A phenylalanine on a helix of archaeal FAD synthase, flanked by an arginine and a lysine, was the landmark of this binding site. The enzyme makes the cofactor FAD from FMN and ATP. The starting design was a 74-residue minibinder with three helices.

Target sequence: MQTVMVAGTFDVLHKGHEFFLKEAKKHGTRLVVIVARDESVERFKGRKPLYSEQARVDALRKLGIADEAMLGHKGDIFEVIGEVKPDIICLGYDQRVGEEELAKELKRRNIPARVVRLPSHEPHIYKSSKLRPSSVP

Starting binder sequence: SEELEEEIKRFLLMIDLAKKFGVGLSTAENWRRTRRTLYRFLPIAPPYLRRAIREELEVFDAQVAKFDAEEAQQ

A model of the two together, with the target as the first chain:
């Protein structure tokens, strides 16, 4: 069994969310989605989501791609990781920081999870980026 | 120093995880402490980290101002 974990707001589900979840599911046999709480979204974004956190969880369950959807915790963020025990944590393509640093922090905490960045839902743009290695000066 | 850069990166990571998982930073004091730490790091951070710190401070300044206004109206 390979457990994959993703996180996000998932306010109004659309094809981009479906693509993201399907790509994450390819990495394992069990996909767990962590849904951001209403108060956290409002504090970071300055406005409430259109749907309540429970409605967002319910919509993900109805969509049927993820095996499990649950709310994030108010406390230690690694408590969720400890409960889910993911083998893989997937990040969205637009996450500029955190991939390498998250992997280091997981290792520091003796958590044997890999970090994987998923492709964009706009394949033609994503494909162009992949043909030009970023490490070439 | 290398230790300082790693400390700043870890701190920024924790903020990003709080955003992404929708957890943590649950009290006004958590937000005020985080804001103070970001301001402490800003003048000593290498340039490539300063931009990230400034972006976070925009959010934290706004939210702490909201907390201050709420407390003034108790």
């Amino acid at each position: 069994m390979q457990t994959v974990m993703v996180a996000g707001t998932f306010d109004v589900l659309h094809k981009g969310h479906e693509f993201f979840l399907k790509e994450a599911k390819k990495h394992g046999t069990r996909l767990v989605v962590i849904v951001a709480r209403d108060e956290s979204v409002e504090r970071f974004k300055g406005r409430k989501p259109l749907y309540s956190e429970q409605a967002r969880v319910d919509a993900l369950r109805k969509l049927g791609i993820a095996d499990e959807a649950m709310l994030g915790h108010k406390g230690d963020i690694f408590e969720v990781i400890g409960e889910v025990k993911p083998d893989i944590i997937c990040l969205g393509y637009d996450q500029r920081v955190g991939e390498e640093e998250l992997a280091k922090e997981l290792k520091r905490r003796n958590i044997p999870a890999r970090v994987v960045r998923l492709p964009s839902h706009e394949p033609h743009i994503y494909k162009s980026s992949k043909l030009r290695p970023s490490s070439v000066p | 120093s290398e230790e300082l850069e790693e400390e700043i990166k870890r701190f920024l990571l924790m903020i990003d995880l709080a955003k992404k998982f929708g957890v943590g930073l649950s009290t006004a004091e958590n937000w005020r402490r985080t804001r103070r730490t970001l301001y402490r790091f800003l003048p000593i951070a290498p340039p490539y980290l300063r931009r990230a710190i400034r972006e976070e401070l925009e959010v934290f300044d706004a939210q702490v101002a909201k907390f201050d206004a709420e407390e003034a109206q108790q």

All structures and outcomes here were computed, and none was confirmed by experiment. Each step mutated the best design so far, called the parent.

At the start, side chains from all three binder helices gathered around that phenylalanine, the target's Phe44, and its neighbor Arg43. The binder's first helix also lay across a hydrophobic patch formed by the target's Ile77, Phe78 and Leu102, and the loop after it ran along target residues 72 to 74.

Step 1, K19T, gave a large predicted loss. Lys19, on the binder's first helix, had rested against the target's Phe44, but with threonine the binder could not be placed reliably. A short, β-branched side chain may both lack the reach and suit the helix poorly.

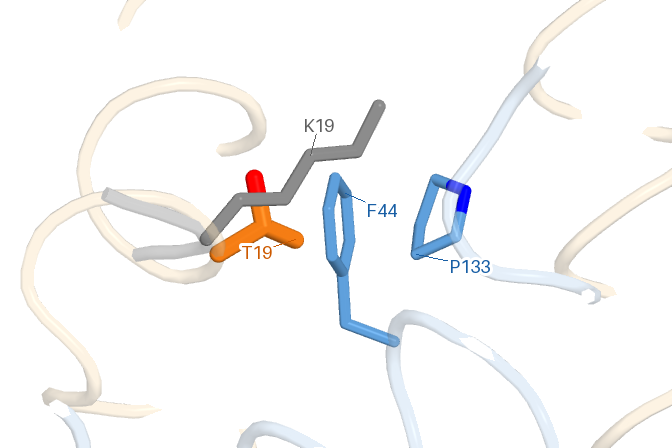
K19T near the target's Phe44 and Pro133, with the old side chain gray, the new one orange and target residues blue. Only one of the repeated predictions is pictured each time, with dashes for its possible hydrogen bonds; the description keeps to bonds found in a majority of the models.

With W31Y in step 2, the binder was predicted to bind far worse. Trp31, on the second helix, had covered the target's Arg43 and Phe44. The tyrosine variant had no dependable bound structure, so one can only infer that the broader indole ring was needed there.

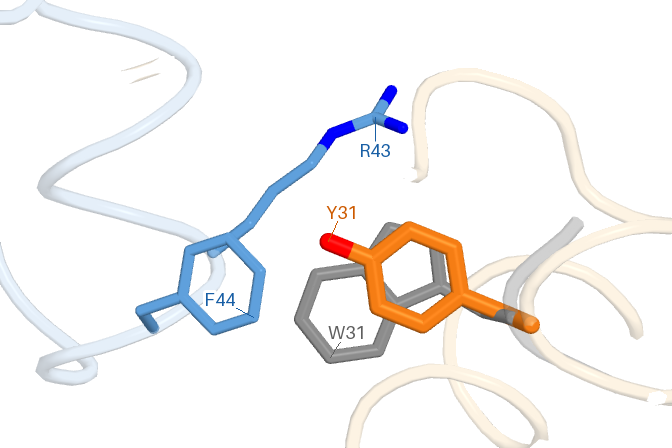
W31Y with the target's Arg43 and Phe44.

K19M, in step 3, was a predicted loss. Methionine still lay against the target's Phe44. The binder's Lys20 and Phe21 picked up contacts with the target's Gln95 and Ile34, while its Ser26 left Lys74. A long nonpolar side chain apparently did not fully replace lysine.

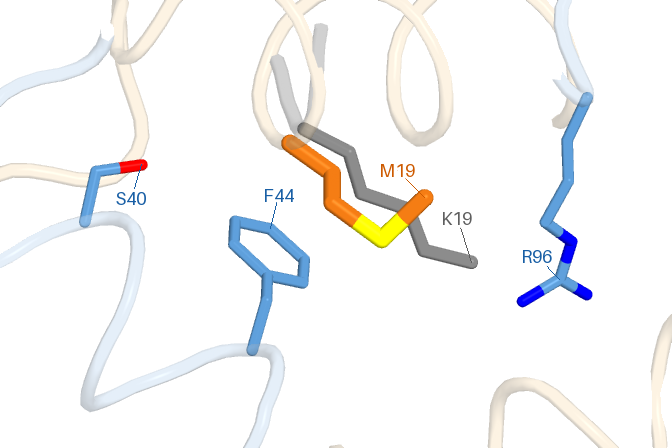
K19M among the target's Ser40, Phe44 and Arg96.

Step 4 made K19R, which was predicted to bind better and became the parent. Arginine kept the contact with the target's Phe44, though it sat near the like charge of Arg96 and the binder's Phe60 came off Phe44. The contacts alone did not explain the gain. Taken together, the variants suggested that position 19 favored both length and positive charge, perhaps because a cation pairs well with an aromatic ring.

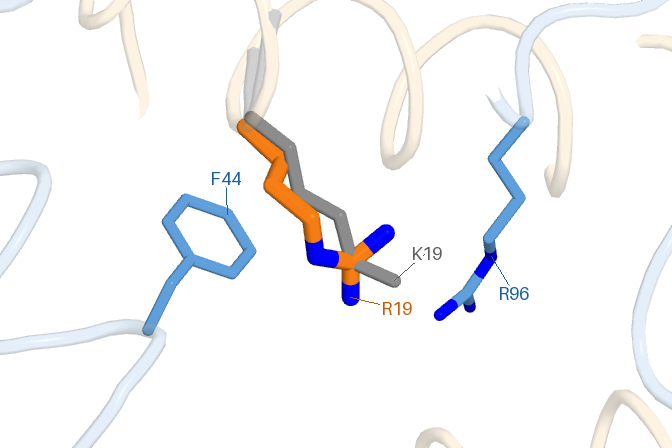
K19R beside the target's Phe44 and Arg96.

In step 5, F67Y left predicted binding about the same and was not kept. Phe67, on the third helix, had leaned on the target's Arg43, which tyrosine only grazed. Close packing here appeared to matter little.

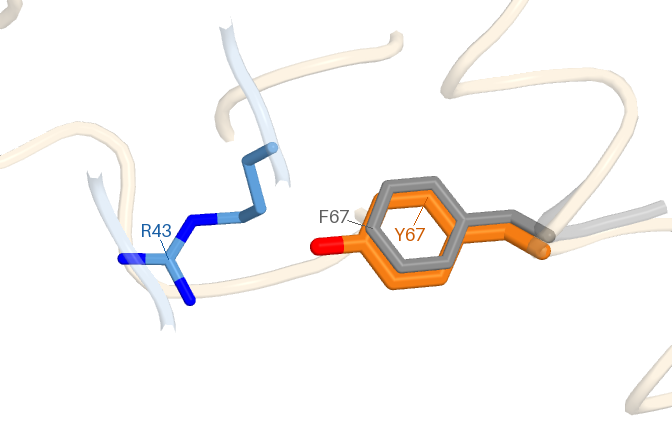
F67Y next to the target's Arg43.

A large predicted loss followed L17I in step 6. Leu17, on the first helix, had nestled among the target's Ile77, Phe78, Val97 and Leu102, whereas isoleucine reached only Ile77. The binder's Arg10 also lost its salt bridge to the target's Glu105, although Phe60 returned to Phe44. The two isomers are similarly hydrophobic, so shape was the likely cause.

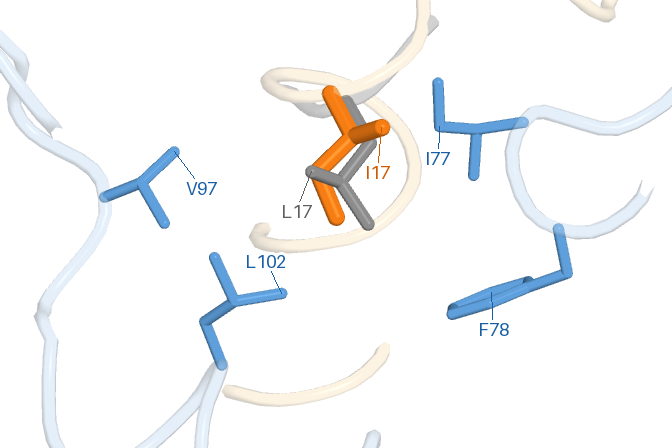
L17I with the target's Ile77, Phe78, Val97 and Leu102.

R51K, in step 7, made no appreciable predicted difference, and the parent stood. Neither side chain at this third-helix position touched the target consistently.

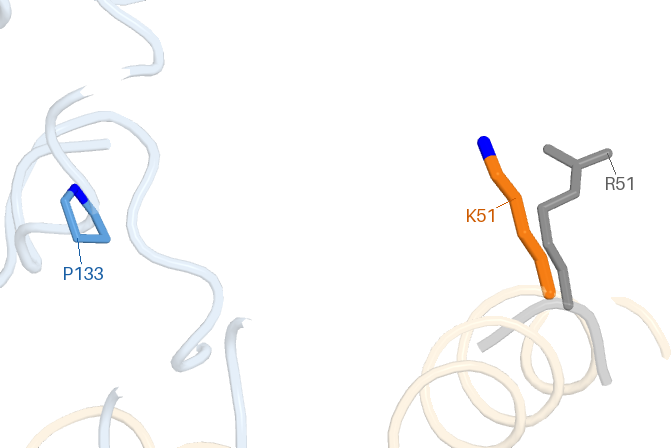
R51K and the target's Pro133.

The F21L variant of step 8 was predicted to bind much worse. Phe21, at the end of the first helix, had reached the target's strand residues Met5, Ala7 and Ile34, as well as Ile77. Leucine retained only Ala7 and Ile77, and the binder's Arg10 parted from Glu105. The smaller side chain probably left this hydrophobic pocket underfilled.

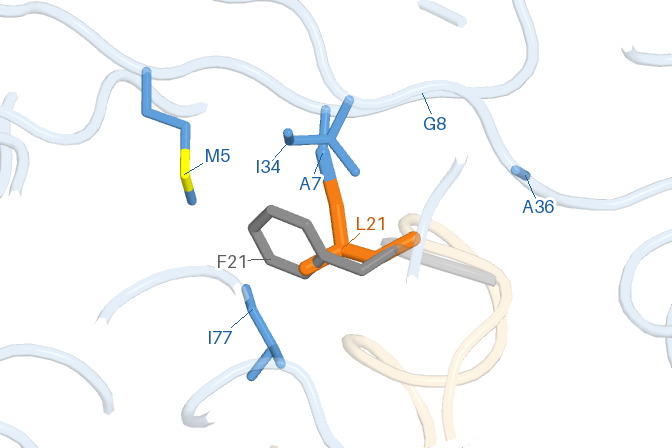
F21L among the target's Met5, Ala7, Gly8, Ile34, Ala36 and Ile77.

Step 9, S26N, was neutral for predicted binding and was dropped. Like serine, asparagine in this binder loop touched the target's Lys74 and hydrogen bonded through its backbone to Arg43. It added a hydrogen bond to the Lys74 backbone, while the binder's Lys20 left Val97. An exposed hydrogen bond often earns little, since it replaces one with water.

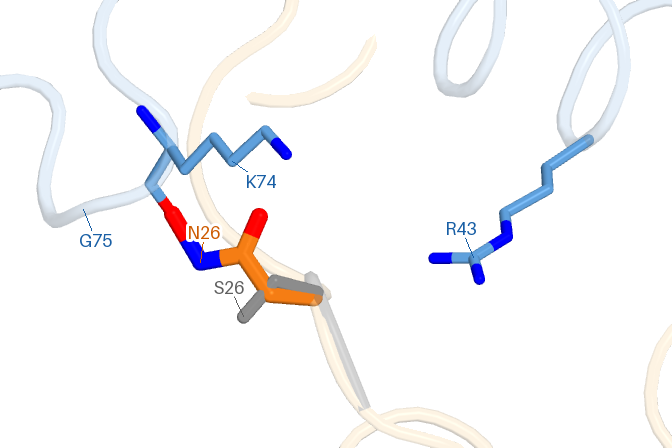
S26N with the target's Arg43, Lys74 and Gly75.

Predicted binding was essentially unchanged by Y48V in step 10, so the parent stayed. Neither residue at this third-helix position made lasting contact with the target. The binder's Lys20 again left the target's Val97, at no evident cost.

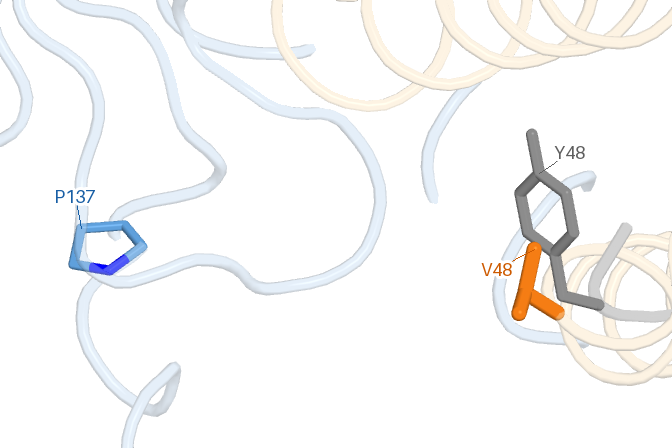
Y48V and the target's Pro137.

Step 11 brought A62R, a predicted gain that was carried forward. Neither alanine nor arginine at this third-helix position held a steady target contact at that stage, and the binder's Leu17 and Lys20 both lost touch with Val97. These contacts offered no explanation for the gain.

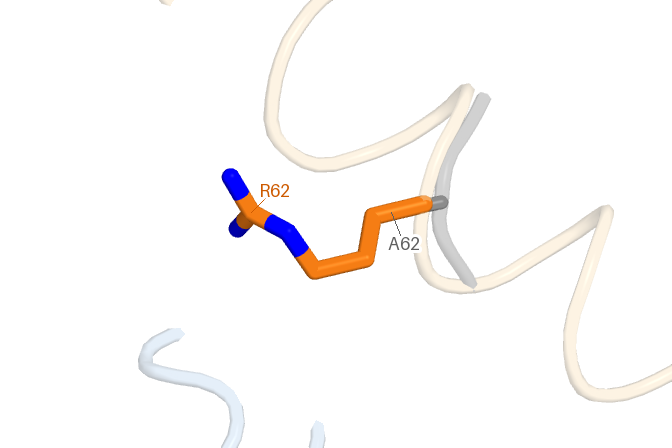
A62R, with no target residue close enough to be drawn.

Step 12 combined L17F and V23G, and the pair was predicted to bind worse. Phe17 added the target's Phe78 to leucine's contacts with Ile77 and Leu102. In the binder's loop, Gly23 traded valine's packing on the target's His73 for a backbone hydrogen bond to it. The binder's Met14 gained Ile77, while Leu13 lost Glu101. Either the bulkier ring or the more flexible loop could have been responsible.

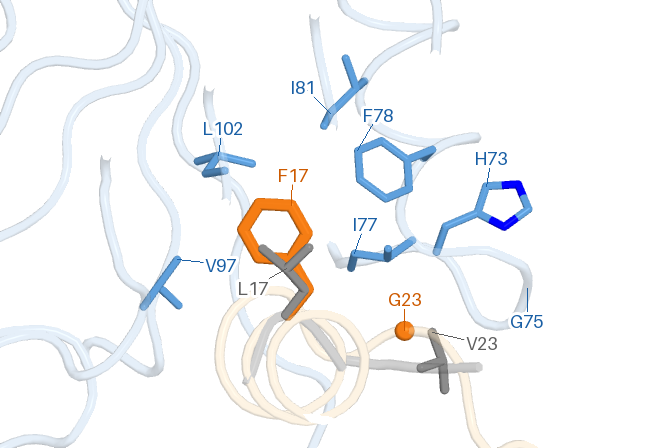
L17F and V23G with the target's His73, Gly75, Ile77, Phe78, Ile81, Val97 and Leu102.

D16N and V23T together gave a predicted gain in step 13, and both entered the parent. On the first helix, Asn16 kept aspartate's contact with the target's Val97 and added Arg96. Thr23 still touched the target's His73, but also reached Ile77 and hydrogen bonded to its backbone. Threonine offers a hydroxyl on a valine-like shape, which plausibly suited this spot, though neither mutation was tested alone.

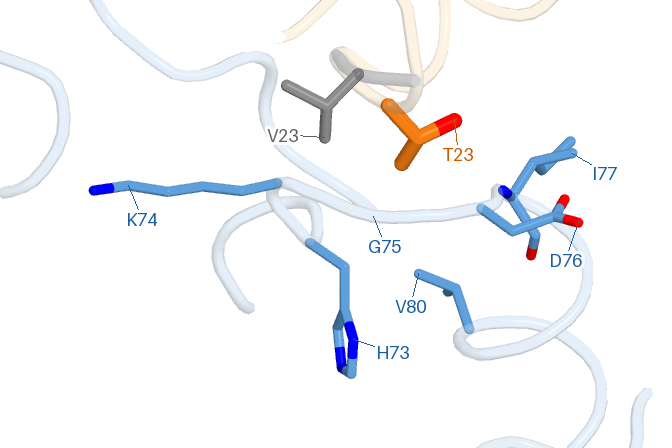
V23T beside the target's His73, Lys74, Gly75, Asp76, Ile77 and Val80.

For G22D with F67I, in step 14, the predicted loss was large. The loop residue Gly22 had only brushed the target, whereas aspartate formed a salt bridge with the target's Arg37 and hydrogen bonds to its backbone and to Ser40. Ile67 gave up the contact with Arg43. The binder's Ala18 left Phe44, and the backbone hydrogen bond to Arg43 shifted from Ser26 to Leu25. Replacing glycine may have strained the loop despite the new polar contacts, but its effect could not be separated from that of F67I.

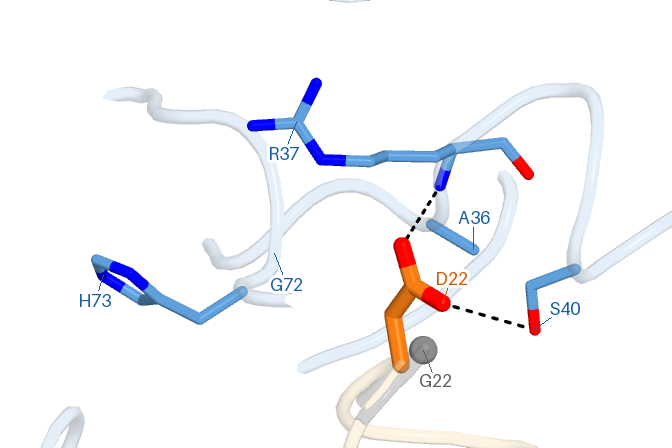
G22D among the target's Ala36, Arg37, Ser40, Gly72 and His73.

Step 15 paired K9F with L13E on the first helix, and predicted binding fell sharply. Lys9 had lain against the target's Glu101, and Leu13 against Glu101, Leu102 and Glu105. No trustworthy bound arrangement emerged for the variant. Removing a positive charge and adding a negative one beside these glutamates was probably unfavorable, though the share of each mutation was unknown.

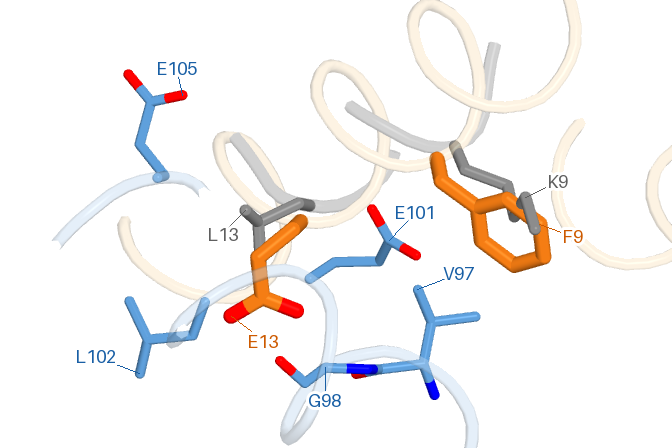
L13E and K9F with the target's Val97, Gly98, Glu101, Leu102 and Glu105.

R62K, in step 16, was predicted to bind worse. In this parent, Arg62 hydrogen bonded to the backbone of the target's Arg43 and Phe44 and touched Gly46, while lysine held no steady contact. Charge alone therefore seemed insufficient. A guanidinium group can span neighboring carbonyls at a helix end, which may also account for arginine's earlier advantage over alanine.

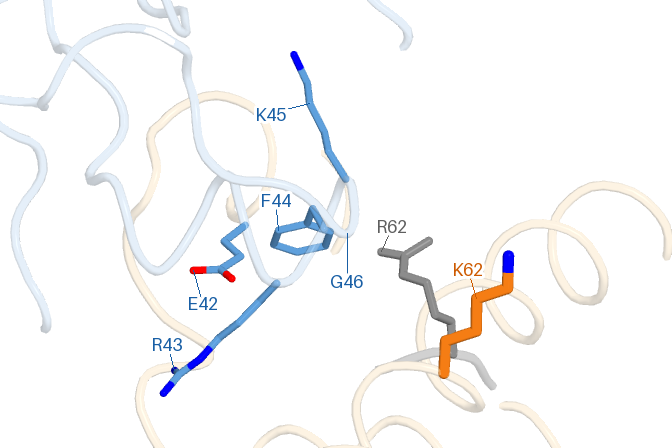
R62K with the target's Glu42, Arg43, Phe44, Lys45 and Gly46.

The best design was the one from step 13, carrying D16N, K19R, V23T and A62R. It was predicted to bind far better than the start, and its interface was modelled with confidence.

Final binder sequence: SEELEEEIKRFLLMINLARKFGTGLSTAENWRRTRRTLYRFLPIAPPYLRRAIREELEVFDRQVAKFDAEEAQQ

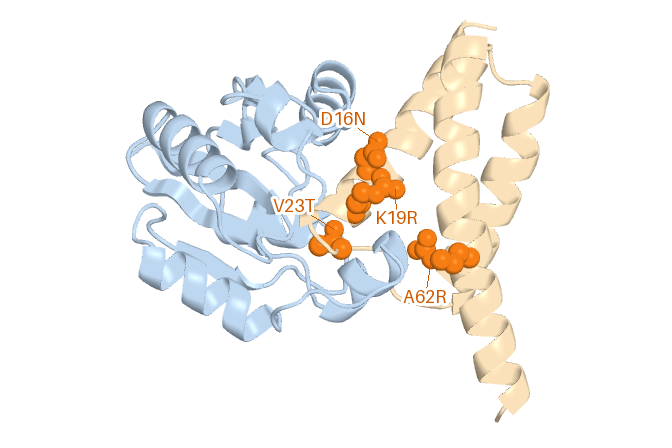
The final complex, with the target pale blue, the binder pale orange and the side chains that differ from the start as orange spheres.

Overall, the predictions favored a binder that enclosed the target's Arg43 and Phe44, using tryptophan at position 31, arginine at 19, and arginine at 62 to reach the target backbone. On the hydrophobic side, they favored leucine at binder position 17 against the target's Ile77, Phe78 and Leu102, and phenylalanine at 21 in the pocket by Met5, Ala7 and Ile34. Asn16 and Thr23 were favored as a pair. Binder positions 26, 48 and 51 tolerated the substitutions tried, and 67 accepted tyrosine.

The predictions disfavored smaller side chains at binder positions 21 and 31, β-branching at 17, uncharged residues at 19 and lysine at 62. More tentatively, since the evidence came from double mutations, they supported keeping Gly22, a side chain at 23, and Lys9 and Leu13 opposite the target's glutamates, with no added negative charge there.